The starting design is a nanobody against a DUF1573 domain-containing protein from Sandaracinus amylolyticus.

Target: MKGMHRRAALLTVLALSLSASIAHADLVPSPPPLLTIRGQDSMVTTNTGAPTHAFFTLHNGGSVPVQVRIEALVCLLPNMRLPLTVRAVLVDSRDAGRTIAVAPGQDVPIEVLFDGLSEEAARGSSWSFELRADVRGERDGRVHATSTVRRGIRHPIRHAR

Starting nanobody: QVQLQESGGGLVQPGGSLRLSCAASGSLSSDSVMGWYRQVPGKERELVATINSGGNAVFADSARGRFTISRGNAKNTVYLQMNNLKPEDTAVYYCWSFDFVRSWDATWGQGTQVTVSS

Predicted complex (target, then binder):
């Protein structure tokens, strides 16, 4: 008959321990950031033509693997934001598709290939591209970053007329 | 979810004109763009023209000077006036929208055929 008493006492102690753990969870700091995007500035070396690539790095500062879906790329023009058509997302020079897995602590450089930047918009010497992505993992949400492409300074074409 | 309905495509002679219309059903925010892409079979879609809610527009070089784009009263309708049409303008024209507030995904219409032929 004494064994039933000890089992009941053990269950009571476990229940109290669980209650204390729940109370402590209310005071736990917010988890670290899940995923960030950093823009990578780059240059085109041609005298003409629009850029067709923009560069970013995905960084998972969280503690679990996440899935990153590339949703949109937008050119930031003086008078409008121009959504572009993403043709491919390259990782290690290979088309990775639109969904990229990023392990905890991993940096994944990406190259976003696009169409839709008209010749009129391409007459400048500097272009800003905003990338937006959806993150699924530790915390779901949207993230974004901007990268800048500049037309590089080249040796001038020396042509007498 | 926004849905787009195109109209106004058809057969026209070189030098002729067409007016394409696109109506958005559902909600587009005041921070949105609408416009037109076109596609020739076997080629990628290419931008023709895009307009924001403030009336600022961007054109492909092939369209500039011949085409105009406008946005209707409630900003849920876009028009493409195509003048001096050429055989190379023959394509399927897709209405397109993008809402910077609600969803960062493009929405496409079903397409309307424009054929420029004598």
């Amino acid at each position: 008959m004494k064994g039933m008493h000890r089992r009941a006492a053990l269950l009571t102690v476990l229940a109290l321990s669980l209650s204390a753990s729940i109370a402590h969870a209310d005071l736990v700091p917010s988890p670290p950031p899940l995923l960030t995007i950093r823009g990578q500035d780059s240059m085109v070396t041609t005298n003409t033509g629009a850029p067709t690539h923009a560069f970013f790095t995905l960084h998972n500062g969280g503690s679990v693997p996440v899935q990153v879906r590339i949703e949109a790329l937008v050119c930031l023009l003086p008078n409008m934001r121009l959504p572009l058509t993403v043709r491919a997302v390259l990782v290690d020079s290979r088309d990775a598709g639109r969904t990229i897995a990023v392990a905890p602590g991993q940096d994944v450089p990406i190259e976003v290939l696009f169409d839709g930047l008209s010749e009129e918009a391409a007459r400048g010497s500097s272009w800003s591209f905003e990338l937006r992505a959806d993150v699924r993992g530790e915390r779901d949400g949207r993230v974004h970053a901007t990268s800048t492409v500049r037309r590089g300074i080249r040796h001038p074409i020396r042509h007498a007329r | 979810q926004v849905q787009l309905q195109e109209s106004g495509g058809g057969l026209v002679q070189p030098g002729g004109s067409l007016r394409l219309s696109c109506a958005a059903s559902g909600s587009l925010s005041s921070d949105s763009v609408m416009g037109w892409y076109r596609q020739v079979p076997g080629k990628e879609r290419e931008l023709v023209a895009t307009i924001n809610s403030g009336g600022n527009a961007v054109f492909a070089d092939s369209a500039r000077g011949r085409f105009t784009i406008s946005r209707g009263n409630a900003k849920n309708t876009v028009y493409l006036q195509m003048n001096n049409l050429k055989p190379e303008d023959t394509a399927v024209y897709y209405c397109w929208s993008f809402d910077f507030v609600r969803s960062w995904d493009a929405t496409w219409g079903q397409g309307t055929q424009v054929t420029v032929s004598s």

Residues are numbered sequentially along each chain. The structures and binding changes described here are computed predictions, not observations.

The nanobody sits across several target strands. Its V33, W96, F98 and F100 gather around target P83, while its CDR2 covers target M80. Binder D31, R64 and D105 form salt bridges with target R81, E120 and R69, respectively.

The first design swaps A106F in CDR3, where the alanine has no stable contact with the target. It is predicted to bind better and becomes the current lead. The ring reaches target P83 and L84, probably burying nonpolar surface that a methyl group leaves exposed.

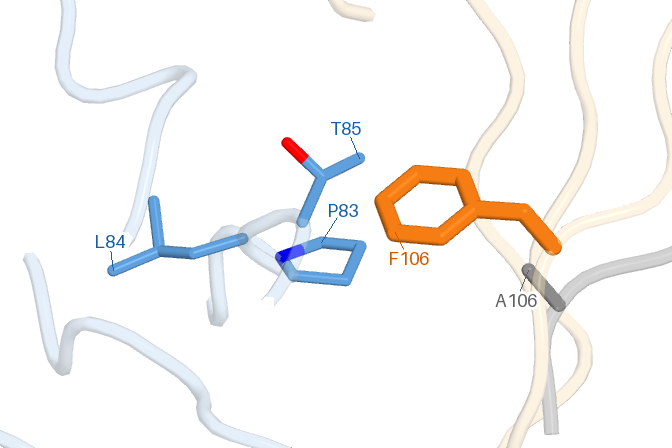
A106F beside target P83, L84 and T85, with the old side chain gray, the new one orange and target residues blue. Each close-up shows one of several predicted models, with close polar atoms joined by dashes; only those that persist from model to model count as bonds in the text.

S103T changes another CDR3 residue without a lasting contact. Predicted binding is about the same, so the lead stays. T103 makes a backbone hydrogen bond to target R132, apparently too little to matter alone.

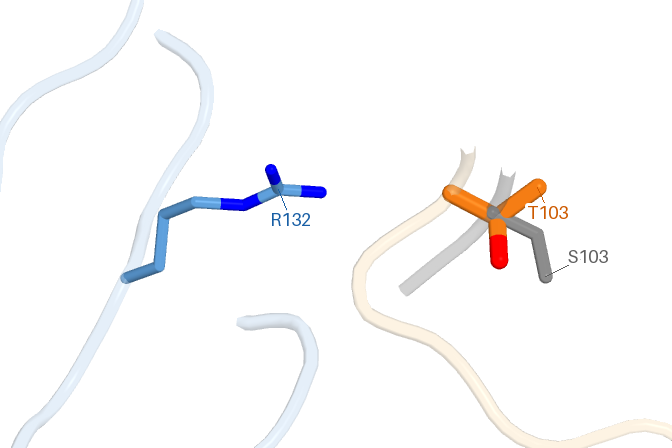
S103T with target R132.

In CDR2, I51W replaces an isoleucine that only grazes target M80. The calculation disfavors it. Tryptophan does no more than graze M80 either, so the contacts offer little explanation, though its bulk may be awkward for the nanobody to accommodate.

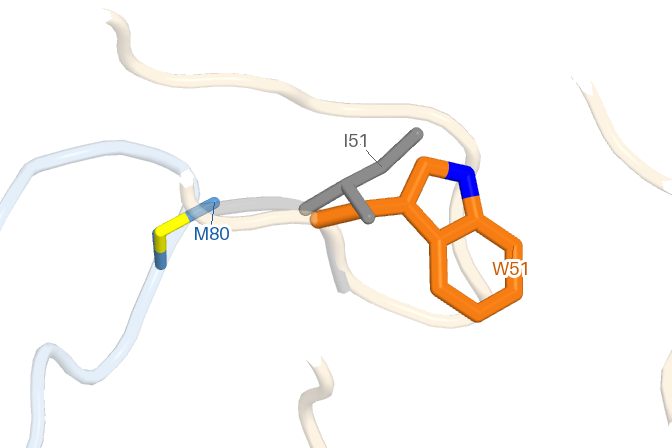
I51W with target M80.

The next design pairs I51V, at that same glancing contact, with S103T at the unengaged serine. It is expected to enhance affinity, and both swaps enter the lead. V51 still just brushes target M80, and T103 again bonds to target R132. Since S103T alone was neutral, the smaller valine or the combination may be responsible.

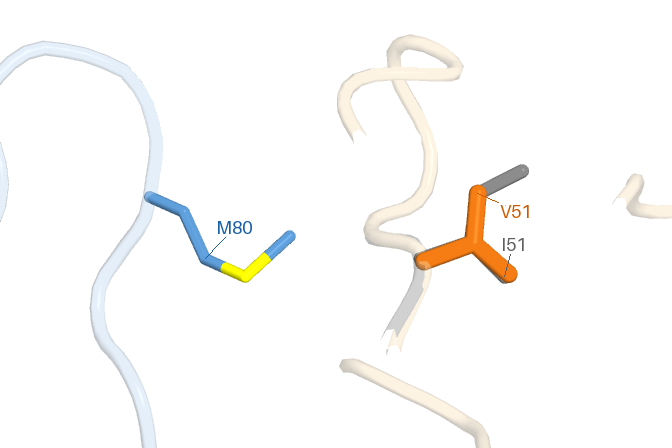
I51V with target M80.

F59H and F106M replace two phenylalanines: CDR2's F59 has a backbone hydrogen bond to target E120, and F106 now lies against target P83, L84 and T85. The pair is predicted to bind worse. H59 loses the bond and M106 loses T85, so either could account for the drop.

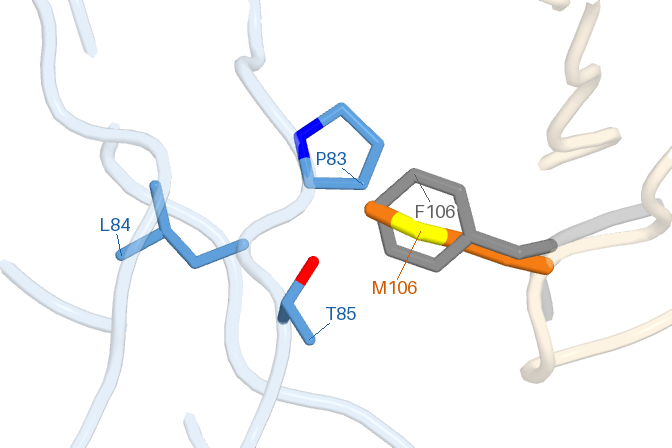
F106M with target P83, L84 and T85.

F100L alters the CDR3 ring resting on target V74, R81 and P83, while F106Y adds a hydroxyl to the ring over P83 through T85. This design is strongly disfavored by the calculation. Both new residues gain hydrogen bonds involving backbone atoms, but L100 leaves P83, Y106 keeps close packing only with P83, and binder D31 loses its salt bridge. The bonds seem a poor trade for these losses.

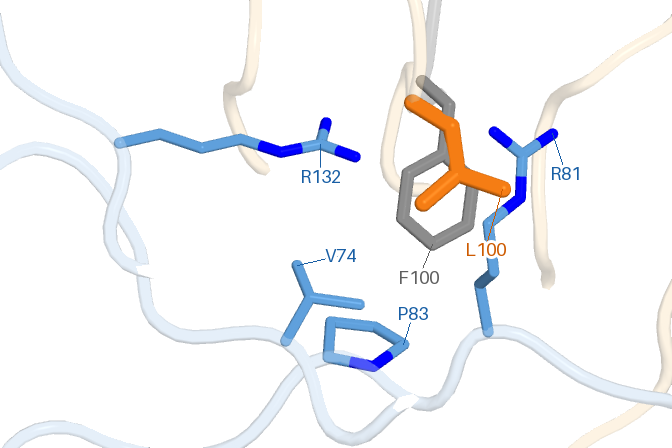
F100L with target V74, R81, P83 and R132.

V101L enlarges a CDR3 side chain with no consistent target contact. Computed binding hardly changes, and the swap is set aside. Leucine finds no partner either, which fits a position facing away from the interface.

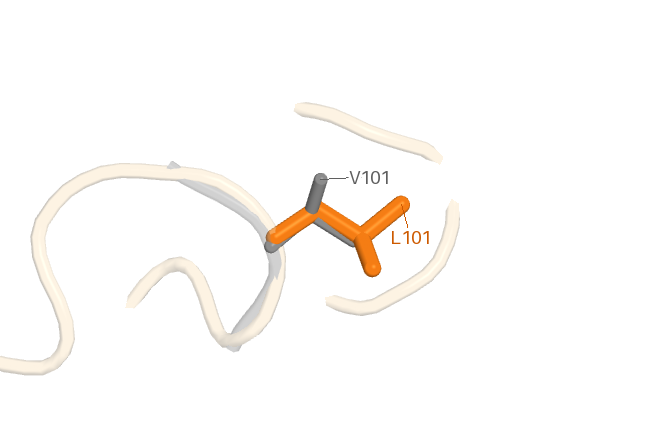
V101L, with no target residue close enough to draw.

N52Y replaces a CDR2 asparagine that touches target M80 and hydrogen-bonds to the backbone of target N79. It is predicted to destabilize the complex. Tyrosine contacts M80 and R81 and bonds to the R81 backbone instead, while binder T50 loses M80 and binder N56 loses N79. The large ring probably disturbs a fit that the short amide allows.

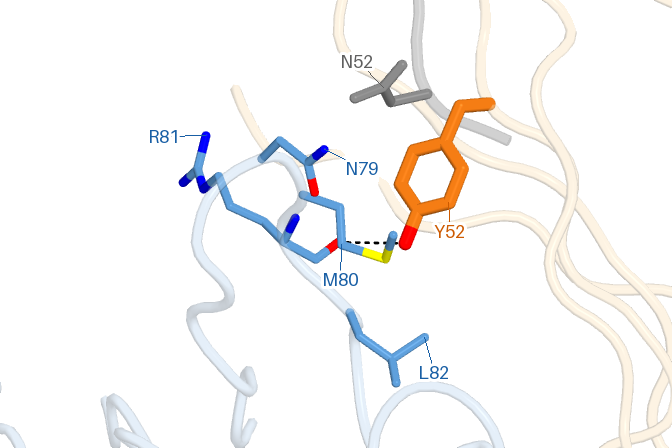
N52Y with target N79, M80, R81 and L82.

D105G removes a CDR3 aspartate that, in the current lead, only skims target E71. The calculation sees little difference, and the lead is unchanged. Glycine makes no stable contact, suggesting that the aspartate contributes little here.

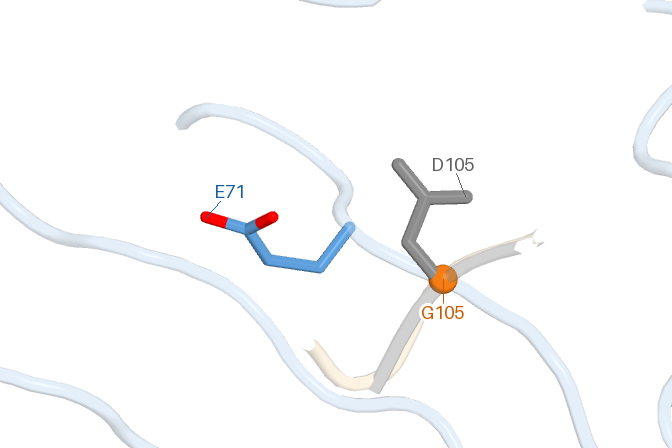
D105G with target E71.

F59L and F100I come together, at the backbone bond to target E120 and the ring over target V74, R81 and P83. The design is expected to reduce affinity sharply. L59 keeps its bond and adds one to target S118. I100 gains a backbone bond to target R132 but, like leucine, loses P83, and binder D31's salt bridge goes too. That points toward position 100, without isolating it.

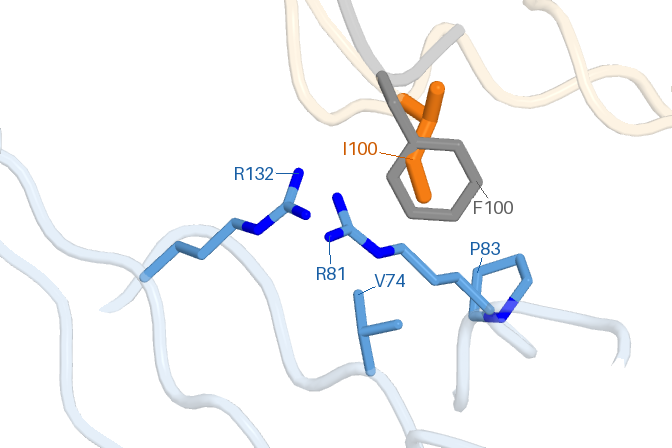
F100I with target V74, R81, P83 and R132.

F98Q puts an amide in place of the CDR3 ring touching target A72, V74 and P83. It is computed to be highly unfavorable. The nanobody can no longer be placed reliably, so specific contacts are uncertain, but a polar group is probably a poor cover for this nonpolar patch.

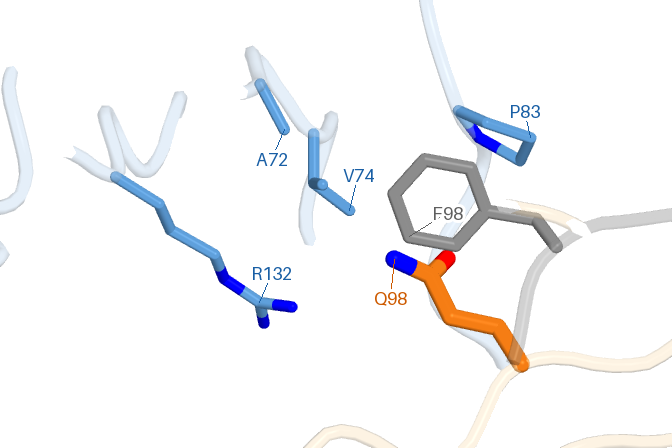
F98Q with target A72, V74, P83 and R132.

V51A trims the valine at the fringe of target M80, and F98I changes that same ring over A72, V74 and P83. Predicted binding is far worse. A51 still grazes M80, while I98 holds only P83. Being hydrophobic may not be enough without the ring's reach, although V51A could share the cost.

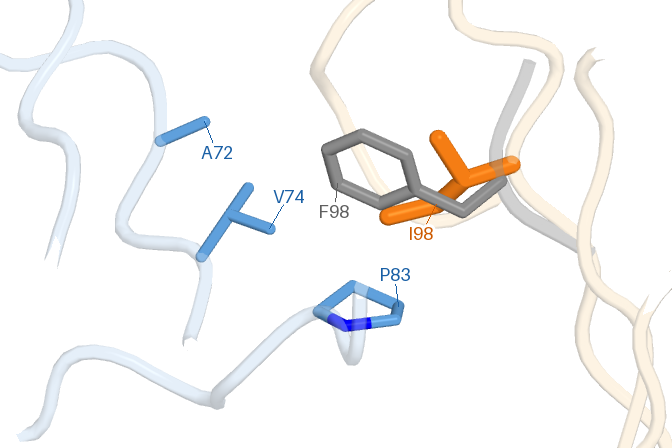
F98I with target A72, V74 and P83.

D31N neutralizes CDR1's salt-bridge partner for target R81, and F100W enlarges the ring on target V74, R81 and P83. The calculation heavily disfavors the pair. No dependable binding arrangement emerges, leaving lost charge and excess bulk both plausible causes.

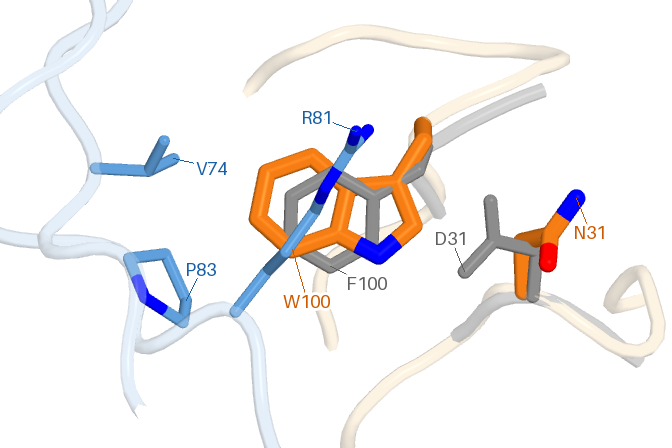
F100W and D31N with target V74, R81 and P83.

F106R brings a positive charge to the site over target P83, L84 and T85. It is predicted to bind worse. Arginine hydrogen-bonds to T85 and to the backbone of P83 and L84, but gives up the ring's packing. Such bonds must compete with water, and probably repay less than burying a phenyl ring.

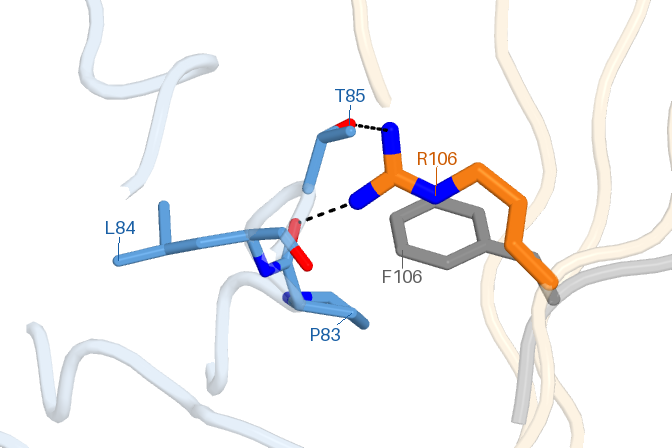
F106R with target P83, L84 and T85.

V101L and D105G now appear together, changing the contact-free valine and the aspartate near target E71. The design is predicted to stabilize the complex and takes the lead with both swaps. L101 remains out of contact and G105 merely brushes target A72, but binder F98 gains target R132 and binder W104 gains target E71 while losing V74. Each swap was neutral alone, so together they may let CDR3 settle differently.

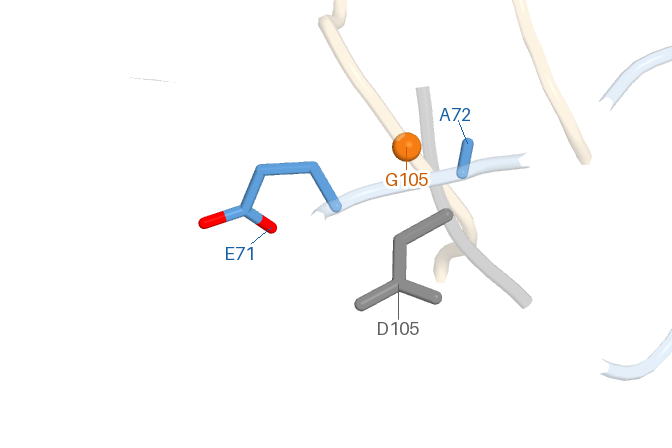
D105G with target E71 and A72.

V33L lengthens a CDR1 residue touching target P83, while F98V shrinks the ring now against target A72, P83 and R132. The combination is computed to be very unfavorable. Its placement on the target is uncertain. Losing the ring fits the other results at 98, though leucine might also crowd P83.

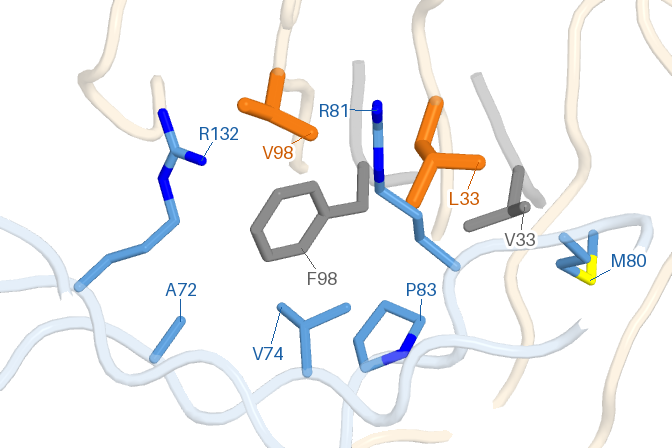
V33L and F98V with target A72, V74, M80, R81, P83 and R132.

T50D charges a CDR2 residue lying against target M80 and L82, and F100P replaces the ring on target V74, R81 and P83. The design is predicted to bind much worse. P100 keeps those neighbors, but the nanobody shifts: D50 bonds to target T85 instead, and binder N52 and V58 lose M80. A carboxylate may be unwelcome on that greasy surface, or proline may reshape CDR3.

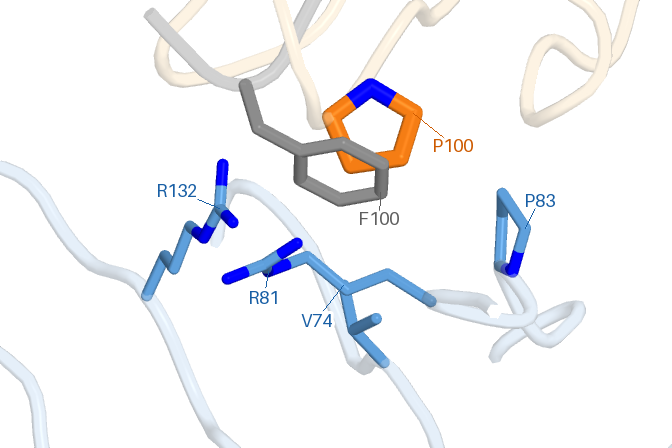
F100P with target V74, R81, P83 and R132.

The best design overall carries I51V, V101L, S103T, D105G and A106F. It is predicted to bind far better than the start, with a confidently modelled interface.

Final nanobody: QVQLQESGGGLVQPGGSLRLSCAASGSLSSDSVMGWYRQVPGKERELVATVNSGGNAVFADSARGRFTISRGNAKNTVYLQMNNLKPEDTAVYYCWSFDFLRTWGFTWGQGTQVTVSS

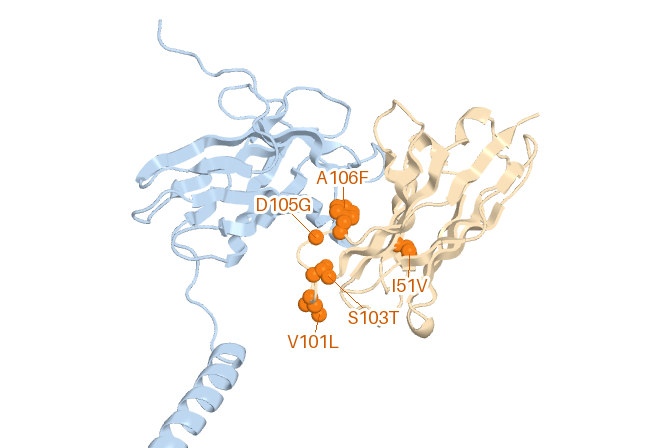
The final complex, with the target pale blue, the binder pale orange and side chains that differ from the start as orange spheres.

For this target, the predictions favor nonpolar cover around P83, supplied by binder V33, W96 and phenylalanines at 98, 100 and 106. Single swaps support phenylalanine at 98 and 106. Every replacement at 100 fared much worse, though always alongside another swap. Binder W104, never varied, extends the interface across target R132 to D134 and R142 to H144.

Around target M80, the calculation prefers compact, uncharged residues, as in binder T50, V51 and N52. Salt bridges border the site, joining binder D31, E44 and R64 to target R81, R87 and E120, respectively, though none was tested alone. In CDR3, the predictions favor L101 and G105 as a pair, and T103 in the company of V51. They argue against bulky rings at 51 or 52, and against trading the phenylalanines around target P83 for polar or smaller side chains, even when new hydrogen bonds appear.